# A nanobody against a cupin type-2 domain

The surface this nanobody covered lay on a cupin type-2 domain-containing protein from Alphaproteobacteria. It took in a strand near the N-terminus, the loop that followed, and a stretch near the C-terminus.

The target: MIGIAEIAPNVSIGRHTHPGPESGYLIEGGFELLIDGEAPRMLKAGDSYKVPPRTVHDAKTGPEGAKVIATYVVEKGQPIASPAK

The starting nanobody: QVQLVESGGGLVQAGGSLTLSCVASGRTDSLNSAGWFRQAPGKEREFVAAILLSLGSTNYADSVKGRFTISRDDAKNTVYLQMNSLKPEETAVYYCAASDNFVLIPKDGRYDYWGQGTQVTVSS

Structure prediction before any mutation:
């Protein structure tokens, strides 16, 4: 599945997982990518990222918000995202 | 294909409360975000609130922060708008909107699916 995410400035999208890998490319704005077990990354327009399957992560947008193209590899019938703690 | 149906509108006195519901049907497993917009007569449609469905993150228009709450029940494919401390200027048709994308910005053009609207009238 490929989709677009558009998030307002200064927002946490919430800690969550995907059943398969996520690959993304930041079109506009910026966000801090927080993957459990890794150092935080500050992403800006032009940057790409990957999140392993079933790995808890969050994204916190900066003052410009963020627009991202992302791909998610999920089986039919699975939710794309699930909340985590 | 997704269909959205709002309910819960009506007449309420200023300072009162209403809860709006939006029930989604069809291919609802593809939906990742929902929102509420409103349009008063002679005015442009304006953003009220948005939510990322599975994740729960929200965004509100400044004019409603602290008084309105958007929520969802994923098992029922339903999104709610709890409106408290209503003001006469909030009289409008309230529209539910949804998207396959993760949308948490105040732009109605980013929502793919729209309900028919429900009238909310706040008397002074």
């Amino acid at each position: 599945m490929i989709g677009i995410a558009e998030i307002a400035p200064n927002v946490s999208i919430g800690r969550h997982t995907h059943p398969g890998p996520e690959s993304g490319y930041l079109i506009e704005g910026g966000f801090e990518l927080l993957i459990d077990g890794e150092a935080p990354r500050m992403l800006k327009a032009g940057d790409s990222y990957k999140v392993p399957p079933r790995t808890v992560h969050d994204a916190k947008t900066g003052p410009e918000g963020a627009k991202v193209i992302a791909t998610y590899v999920v089986e039919k019938g699975q939710p794309i995202a699930s909340p985590a703690k | 294909q997704v269909q959205l149906v709002e309910s819960g509108g009506g007449l309420v006195q200023a300072g009162g409360s209403l809860t709006l519901s939006c029930v989604a049907s069809g291919r609802t497993d593809s939906l990742n975000s929902a929102g509420w917009f409103r349009q008063a007569p002679g005015k442009e449609r304006e953003f009220v609130a948005a939510i990322l469905l599975s994740l729960g993150s929200t965004n509100y228009a400044d004019s409603v922060k602290g008084r309105f709450t958007i929520s969802r029940d994923d098992a029922k494919n339903t999104v709610y708008l709890q409106m408290n401390s209503l003001k006469p200027e909030e009289t409008a048709v309230y529209y539910c909107a949804a998207s396959d994308n993760f949308v948490l910005i105040p732009k109605d053009g980013r929502y793919d699916y729209w309900g028919q609207g429900t009238q909310v009238t706040v008397s002074s």

We number each chain sequentially, without an antibody numbering scheme. The binder's CDR3 ran alongside target I4 to A8, pairing backbone with backbone, while CDR2 rested on target I13, H16 and A81. Every structure and effect here was computed, and none was confirmed by experiment. Each mutant was compared with the parent sequence, meaning the best design up to that point.

## The CDR loops on the target surface

We began with L52->A + S54->D. Binder L52 had rested against target I7 and I13, while S54 only grazed target A81 and P83. The pair was predicted to impair binding severely, and the mutant could not be placed reliably on the target. Shortening the leucine may have left a gap, or the aspartate may have been unwelcome beside nonpolar residues.

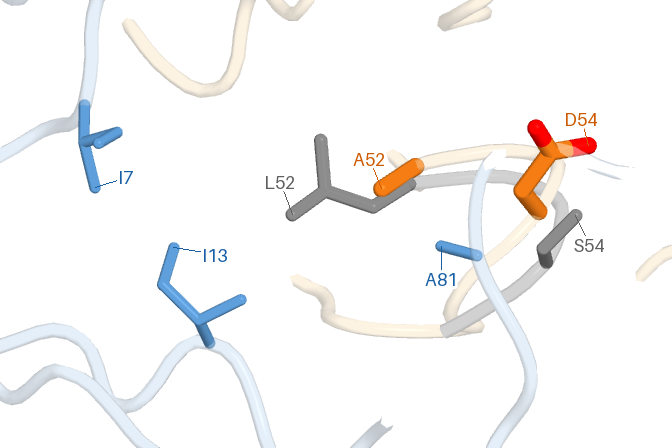
L52->A + S54->D near target I7, I13 and A81, with old side chains gray, new ones orange and target residues blue. In every panel, a dashed line is a polar contact in that particular model; the text goes by what most predictions agree on, which may be fewer bonds.

Next came N32->K + L104->K. Binder N32 had brushed target M1 and I80, while L104 lay on target I7 and made backbone hydrogen bonds with E6 and A8. This mutant's predicted grip was far looser than before. Again no trustworthy arrangement emerged. Burying a charge against I7 would plausibly be costly, though either lysine could have been responsible.

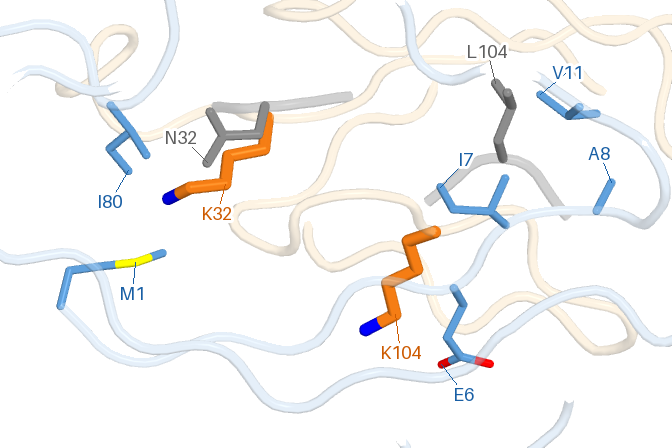
N32->K + L104->K, laid onto the parent's pose, near target M1, E6, I7, A8 and I80.

In S54->A + S57->T, the first serine had skimmed target A81 and P83, and the second had touched target I13 and hydrogen-bonded to the backbone of S12 and I13. Once both substitutions were in, expected affinity was much higher, and this became the parent sequence. T57 kept the I13 contacts but not the S12 bond, A54 also grazed target I80, and binder L55 reached target S82 and P83. A slightly less polar CDR2 may have settled more snugly, but neither substitution could be credited alone.

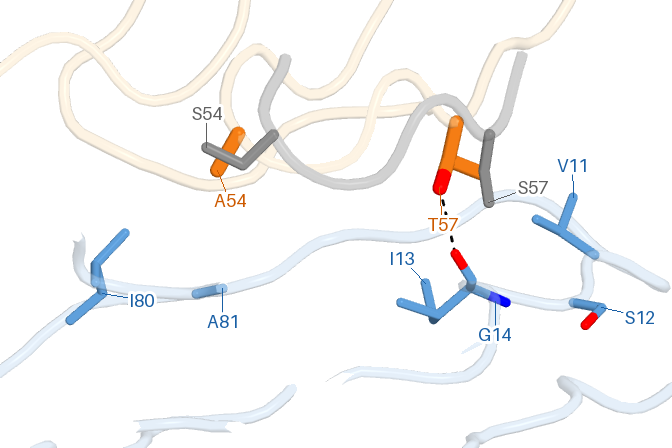
S54->A + S57->T beside target S12, I13, I80 and A81.

V103->L changed a CDR3 valine that scarcely reached target E6. The mutant was predicted to bind more strongly than its parent and was carried forward. L103 now lay against E6, although binder N101 lost its hydrogen bond to the backbone of target I4. The longer side chain probably covered the nonpolar stem of the glutamate better.

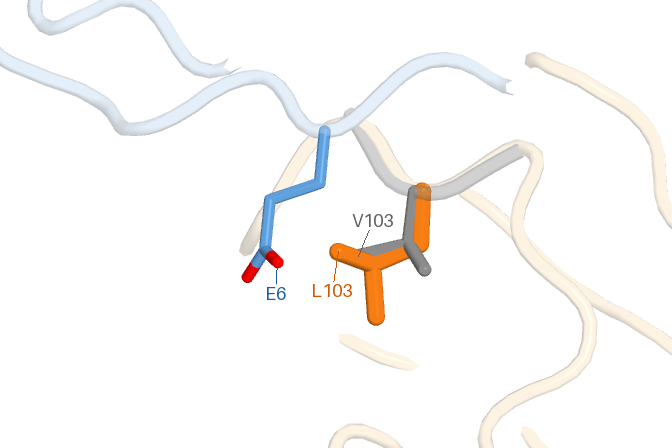
V103->L beside target E6.

## The target's first strand and adjoining loop

We then had T57->L + I105->K. Binder T57 had touched target I13 and hydrogen-bonded to its backbone, and I105 had covered target E6 and I7. Predicted binding was sharply down against the parent sequence. L57 contacted target V11 and I13 without the hydrogen bond, and K105 merely brushed target A8. Binder N101 regained its bond to target I4, which apparently could not offset the losses.

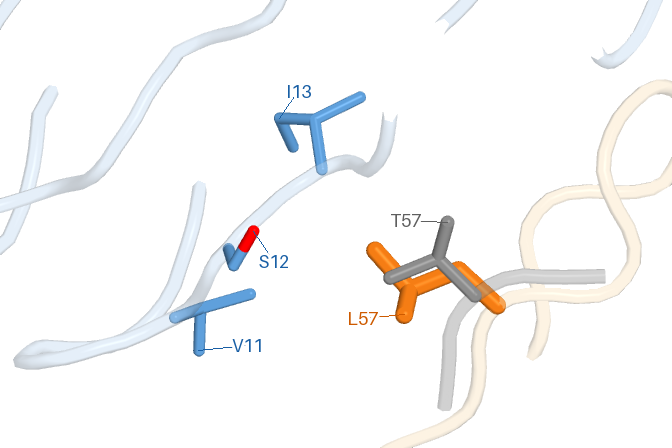
T57->L near target V11, S12 and I13.

L55->S + F102->L altered both main loops. Binder L55 had spanned target H16, A81, S82 and P83, while F102 sat among target M1, A5, Y72 and I80, its backbone paired with I4 and E6. Computed binding worsened greatly, and no dependable complex was found. Both replacements were smaller, so the loss of nonpolar bulk at one or both sites was a likely cause.

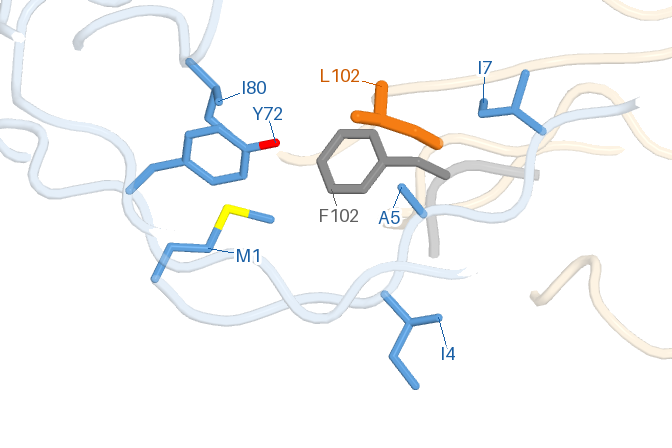
F102->L among target M1, A5, Y72 and I80.

F102->D + L103->H replaced that same phenylalanine and the leucine resting on target E6. This was expected to weaken binding a great deal. D102 kept only its contact with target A5 and its backbone bond to E6. H103 still touched E6 and bonded to its backbone, and binder K107 formed a salt bridge with it. These polar gains seemed a poor trade for an aromatic ring in a hydrophobic hollow.

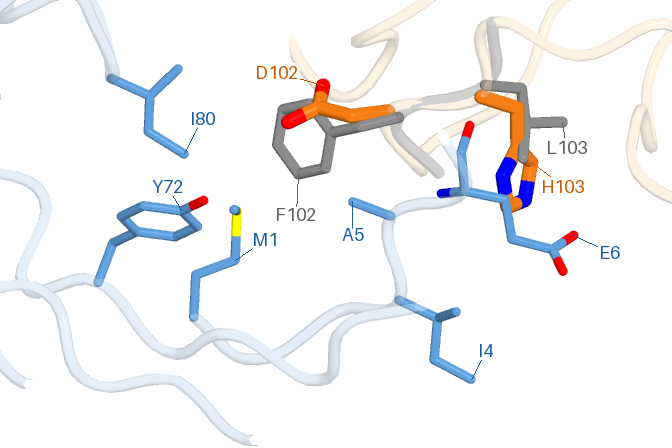
F102->D + L103->H near target M1, A5, E6, Y72 and I80.

T57->R changed only the threonine that leaned on target I13 and bonded to its backbone. The modelled grip was much looser than the parent's. R57 hydrogen-bonded to the backbone of both target S12 and I13, but its side chain lay against S12 in place of I13. That suggested a compact fit against the isoleucine mattered more than an extra hydrogen bond.

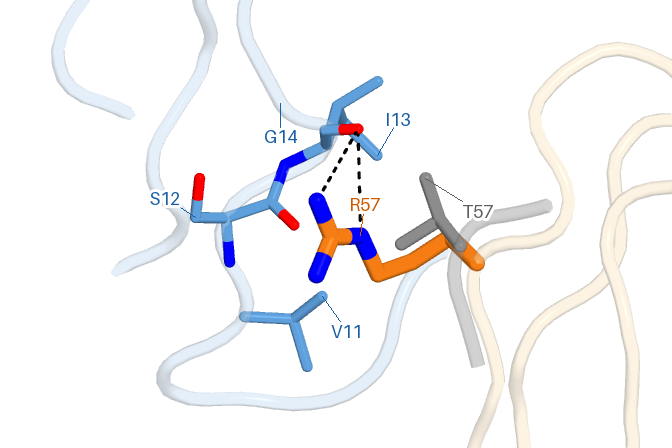
T57->R beside target S12, I13 and G14.

T57->S + L103->V restored the starting residues at the positions touching target I13 and E6. With both in the sequence, predicted affinity was far lower. S57 kept the I13 contacts, but V103 hardly reached E6, and binder L55 let go of target S82 and P83. The weaker E6 contact agreed with the earlier result at position 103, and threonine's missing methyl group may also have counted.

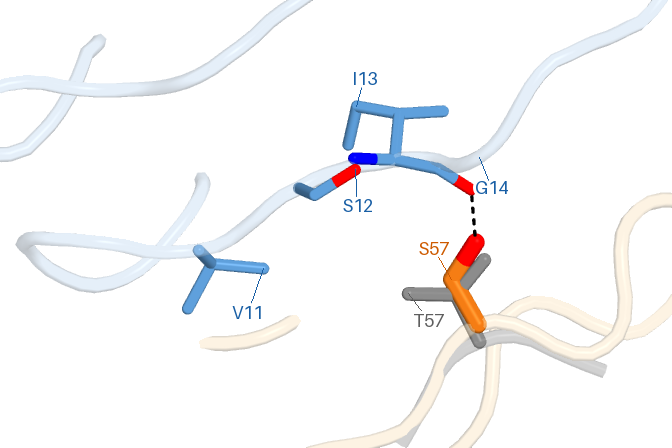
T57->S beside target V11, S12 and I13.

I105->V trimmed the binder isoleucine lying over target E6 and I7. This mutant was expected to bind about as strongly as the parent, which we kept. V105 preserved both contacts, so the extra carbon appeared dispensable. Binder N101 bonded to the backbone of target I4 and binder K107 formed a salt bridge with target E6, with no evident net benefit.

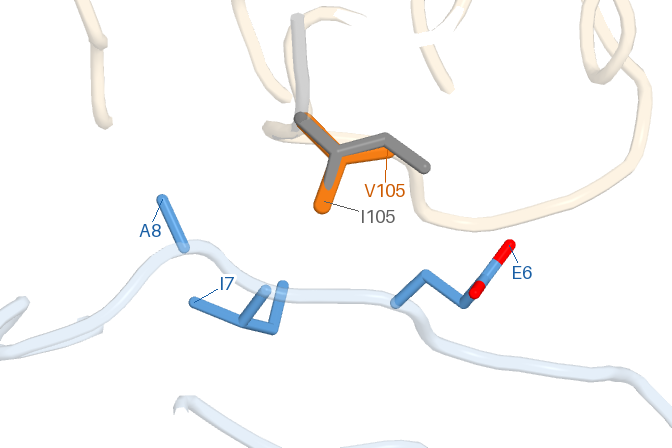
I105->V near target E6, I7 and A8.

In L52->F + T57->S, the leucine had by then been only glancing off target I7 and I13, and the threonine still held I13. Computed binding was well below that of the parent sequence. F52 pressed against I13, and S57 kept the contact and backbone bond there, so the contacts did not explain the drop. The ring may have crowded the site, or serine may have fitted less well.

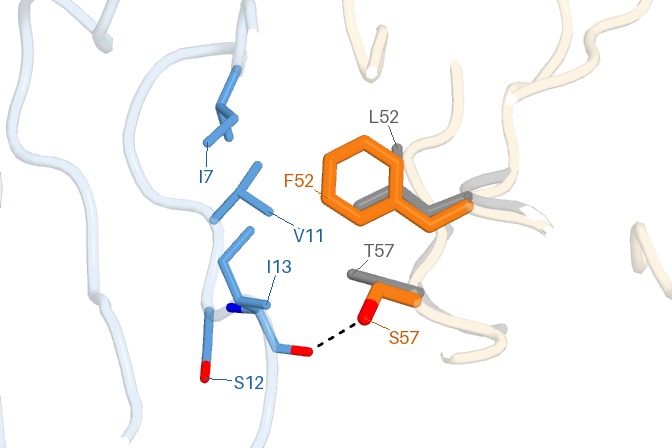
L52->F + T57->S near target I7, S12 and I13.

N101->I replaced the binder asparagine resting on target I4. Predicted binding worsened substantially. I101 still touched I4, but its neighbour F102 lost contact with target M1. A side chain branched close to the backbone may have shifted this end of CDR3, though the visible change was small for so large an effect.

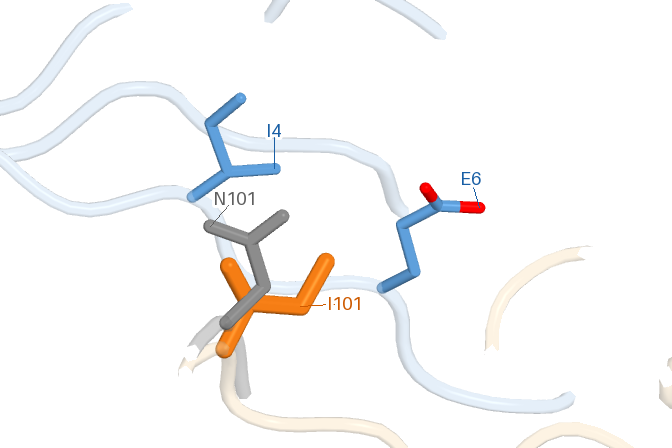
N101->I beside target I4 and E6.

## The margins and the centre of the interface

A34->S + G109->D involved a CDR1 and a CDR3 residue, neither in steady contact with the target. The pair was predicted to improve binding, and this mutant became the parent sequence. The new residues made no lasting target contact either, leaving the gain unexplained. An indirect effect on loop shape was possible, from either substitution or both.

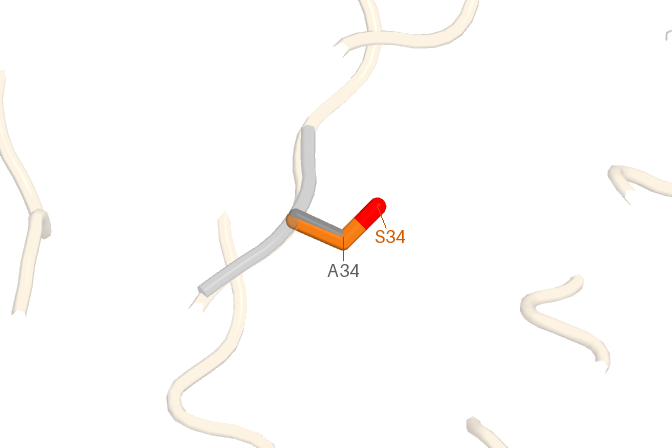
A34->S, with no target residue close enough to be drawn.

Then came N32->I + L55->Q. Binder N32 had lightly touched target M1 and I80, and L55 had bridged target H16 and A81 to P83. The predicted grip was looser than before. I32 settled on I80, while Q55 turned toward target I13, G14 and H16, hydrogen-bonding to H16 and the I13 backbone. Binder F102 lost target M1, I80 and its backbone bond to I4, which may have outweighed the new contacts.

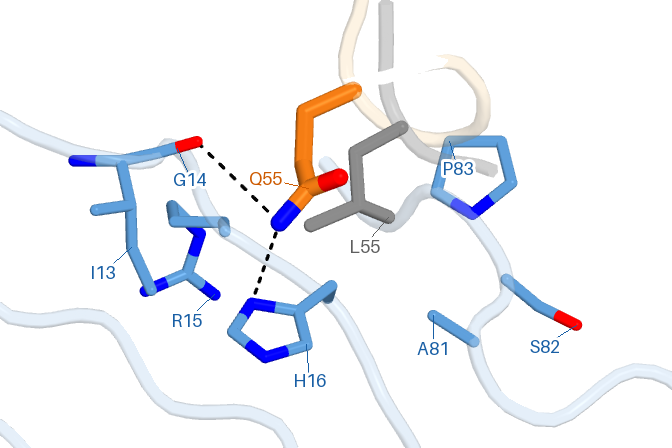
L55->Q among target I13, G14, H16 and A81 to P83.

L55->V + N101->V changed that bridging leucine and the asparagine on target I4. Once both valines were present, expected affinity was much lower. V55 touched target I13 and H16 but no longer A81 to P83. V101 contacted target M1, G3 and I4, while binder F102 lost M1, A5 and its bond to I4. Valine seemed too short at 55 and, like isoleucine, may have unsettled the phenylalanine from 101.

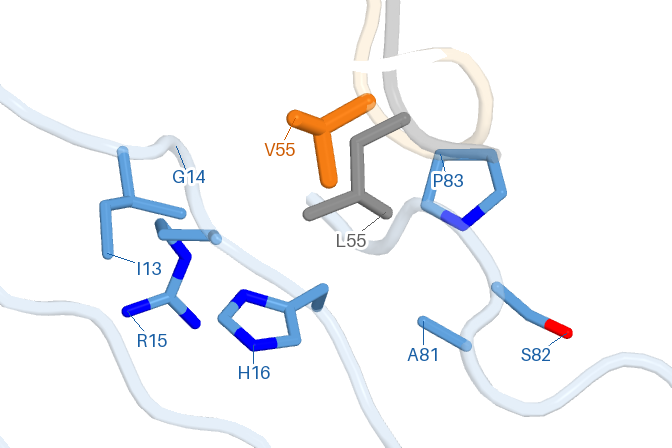
L55->V near target I13, H16 and A81 to P83.

In N59->H + L103->D, the binder asparagine had skirted target A8 and V11, and the leucine had covered target E6. This mutant was predicted to bind far less strongly than its parent. H59 met A8, and D103 bonded to the E6 backbone without covering the residue. Binder F102 lost target A5 and its backbone bonds to I4 and E6. An acid beside a glutamate plausibly disturbed the strand pairing, although the histidine was not tested separately.

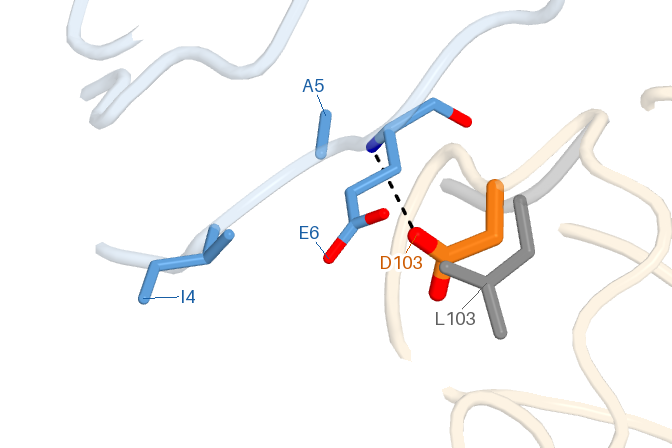
L103->D near target I4, A5 and E6.

L104->I + R110->K exchanged similar residues. Binder L104 had lain on target I7 with backbone bonds to E6 and A8, while R110 formed a salt bridge with target E6, close to the like-charged target K67. Modelled binding was steeply down against the parent. Both replacements kept those interactions and I104 added target V11, but binder I105 lost target I7. The contacts explained little of so large a drop, though altered side-chain shape may have mattered.

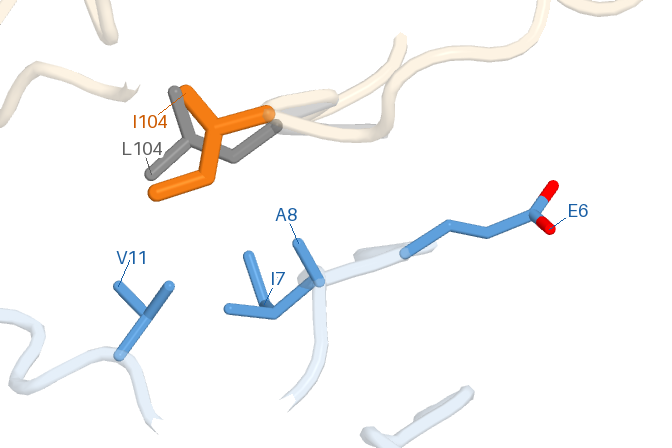
L104->I near target E6, I7, A8 and V11.

## The complex and the target's preferences

The best design overall carried A34->S + S54->A + S57->T + V103->L + G109->D. Its interface was modelled with confidence, and it was predicted to bind far better than the starting nanobody.

Its sequence: QVQLVESGGGLVQAGGSLTLSCVASGRTDSLNSSGWFRQAPGKEREFVAAILLALGTTNYADSVKGRFTISRDDAKNTVYLQMNSLKPEETAVYYCAASDNFLLIPKDDRYDYWGQGTQVTVSS

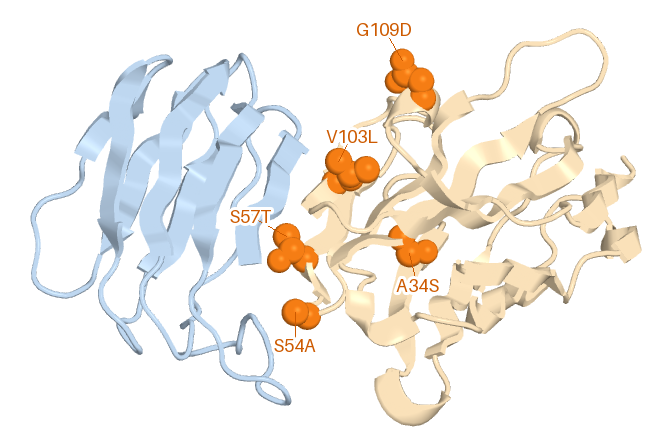
The whole final complex, with the target pale blue, the binder pale orange and side chains that differ from the start as orange spheres.

The predictions favored a CDR3 paired by its backbone with target I4, E6 and A8. Along it, they favored asparagine at binder 101, a large aromatic at 102 among target M1, A5, Y72 and I80, and leucines at 103 and 104 over target E6 and I7. Isoleucine or valine served at 105, and arginine at 110 supplied a salt bridge to target E6.

In CDR2, they favored leucine at 55, reaching from target H16 to P83, and a compact threonine at 57 against target I13, with L52 and A54 alongside. Several of these preferences rested on paired substitutions and so remained tentative. The predictions argued against charges at the nonpolar contacts, against smaller residues at 55 or 102, against isoleucine or valine at 101, and against trading a close hydrophobic fit for extra hydrogen bonds.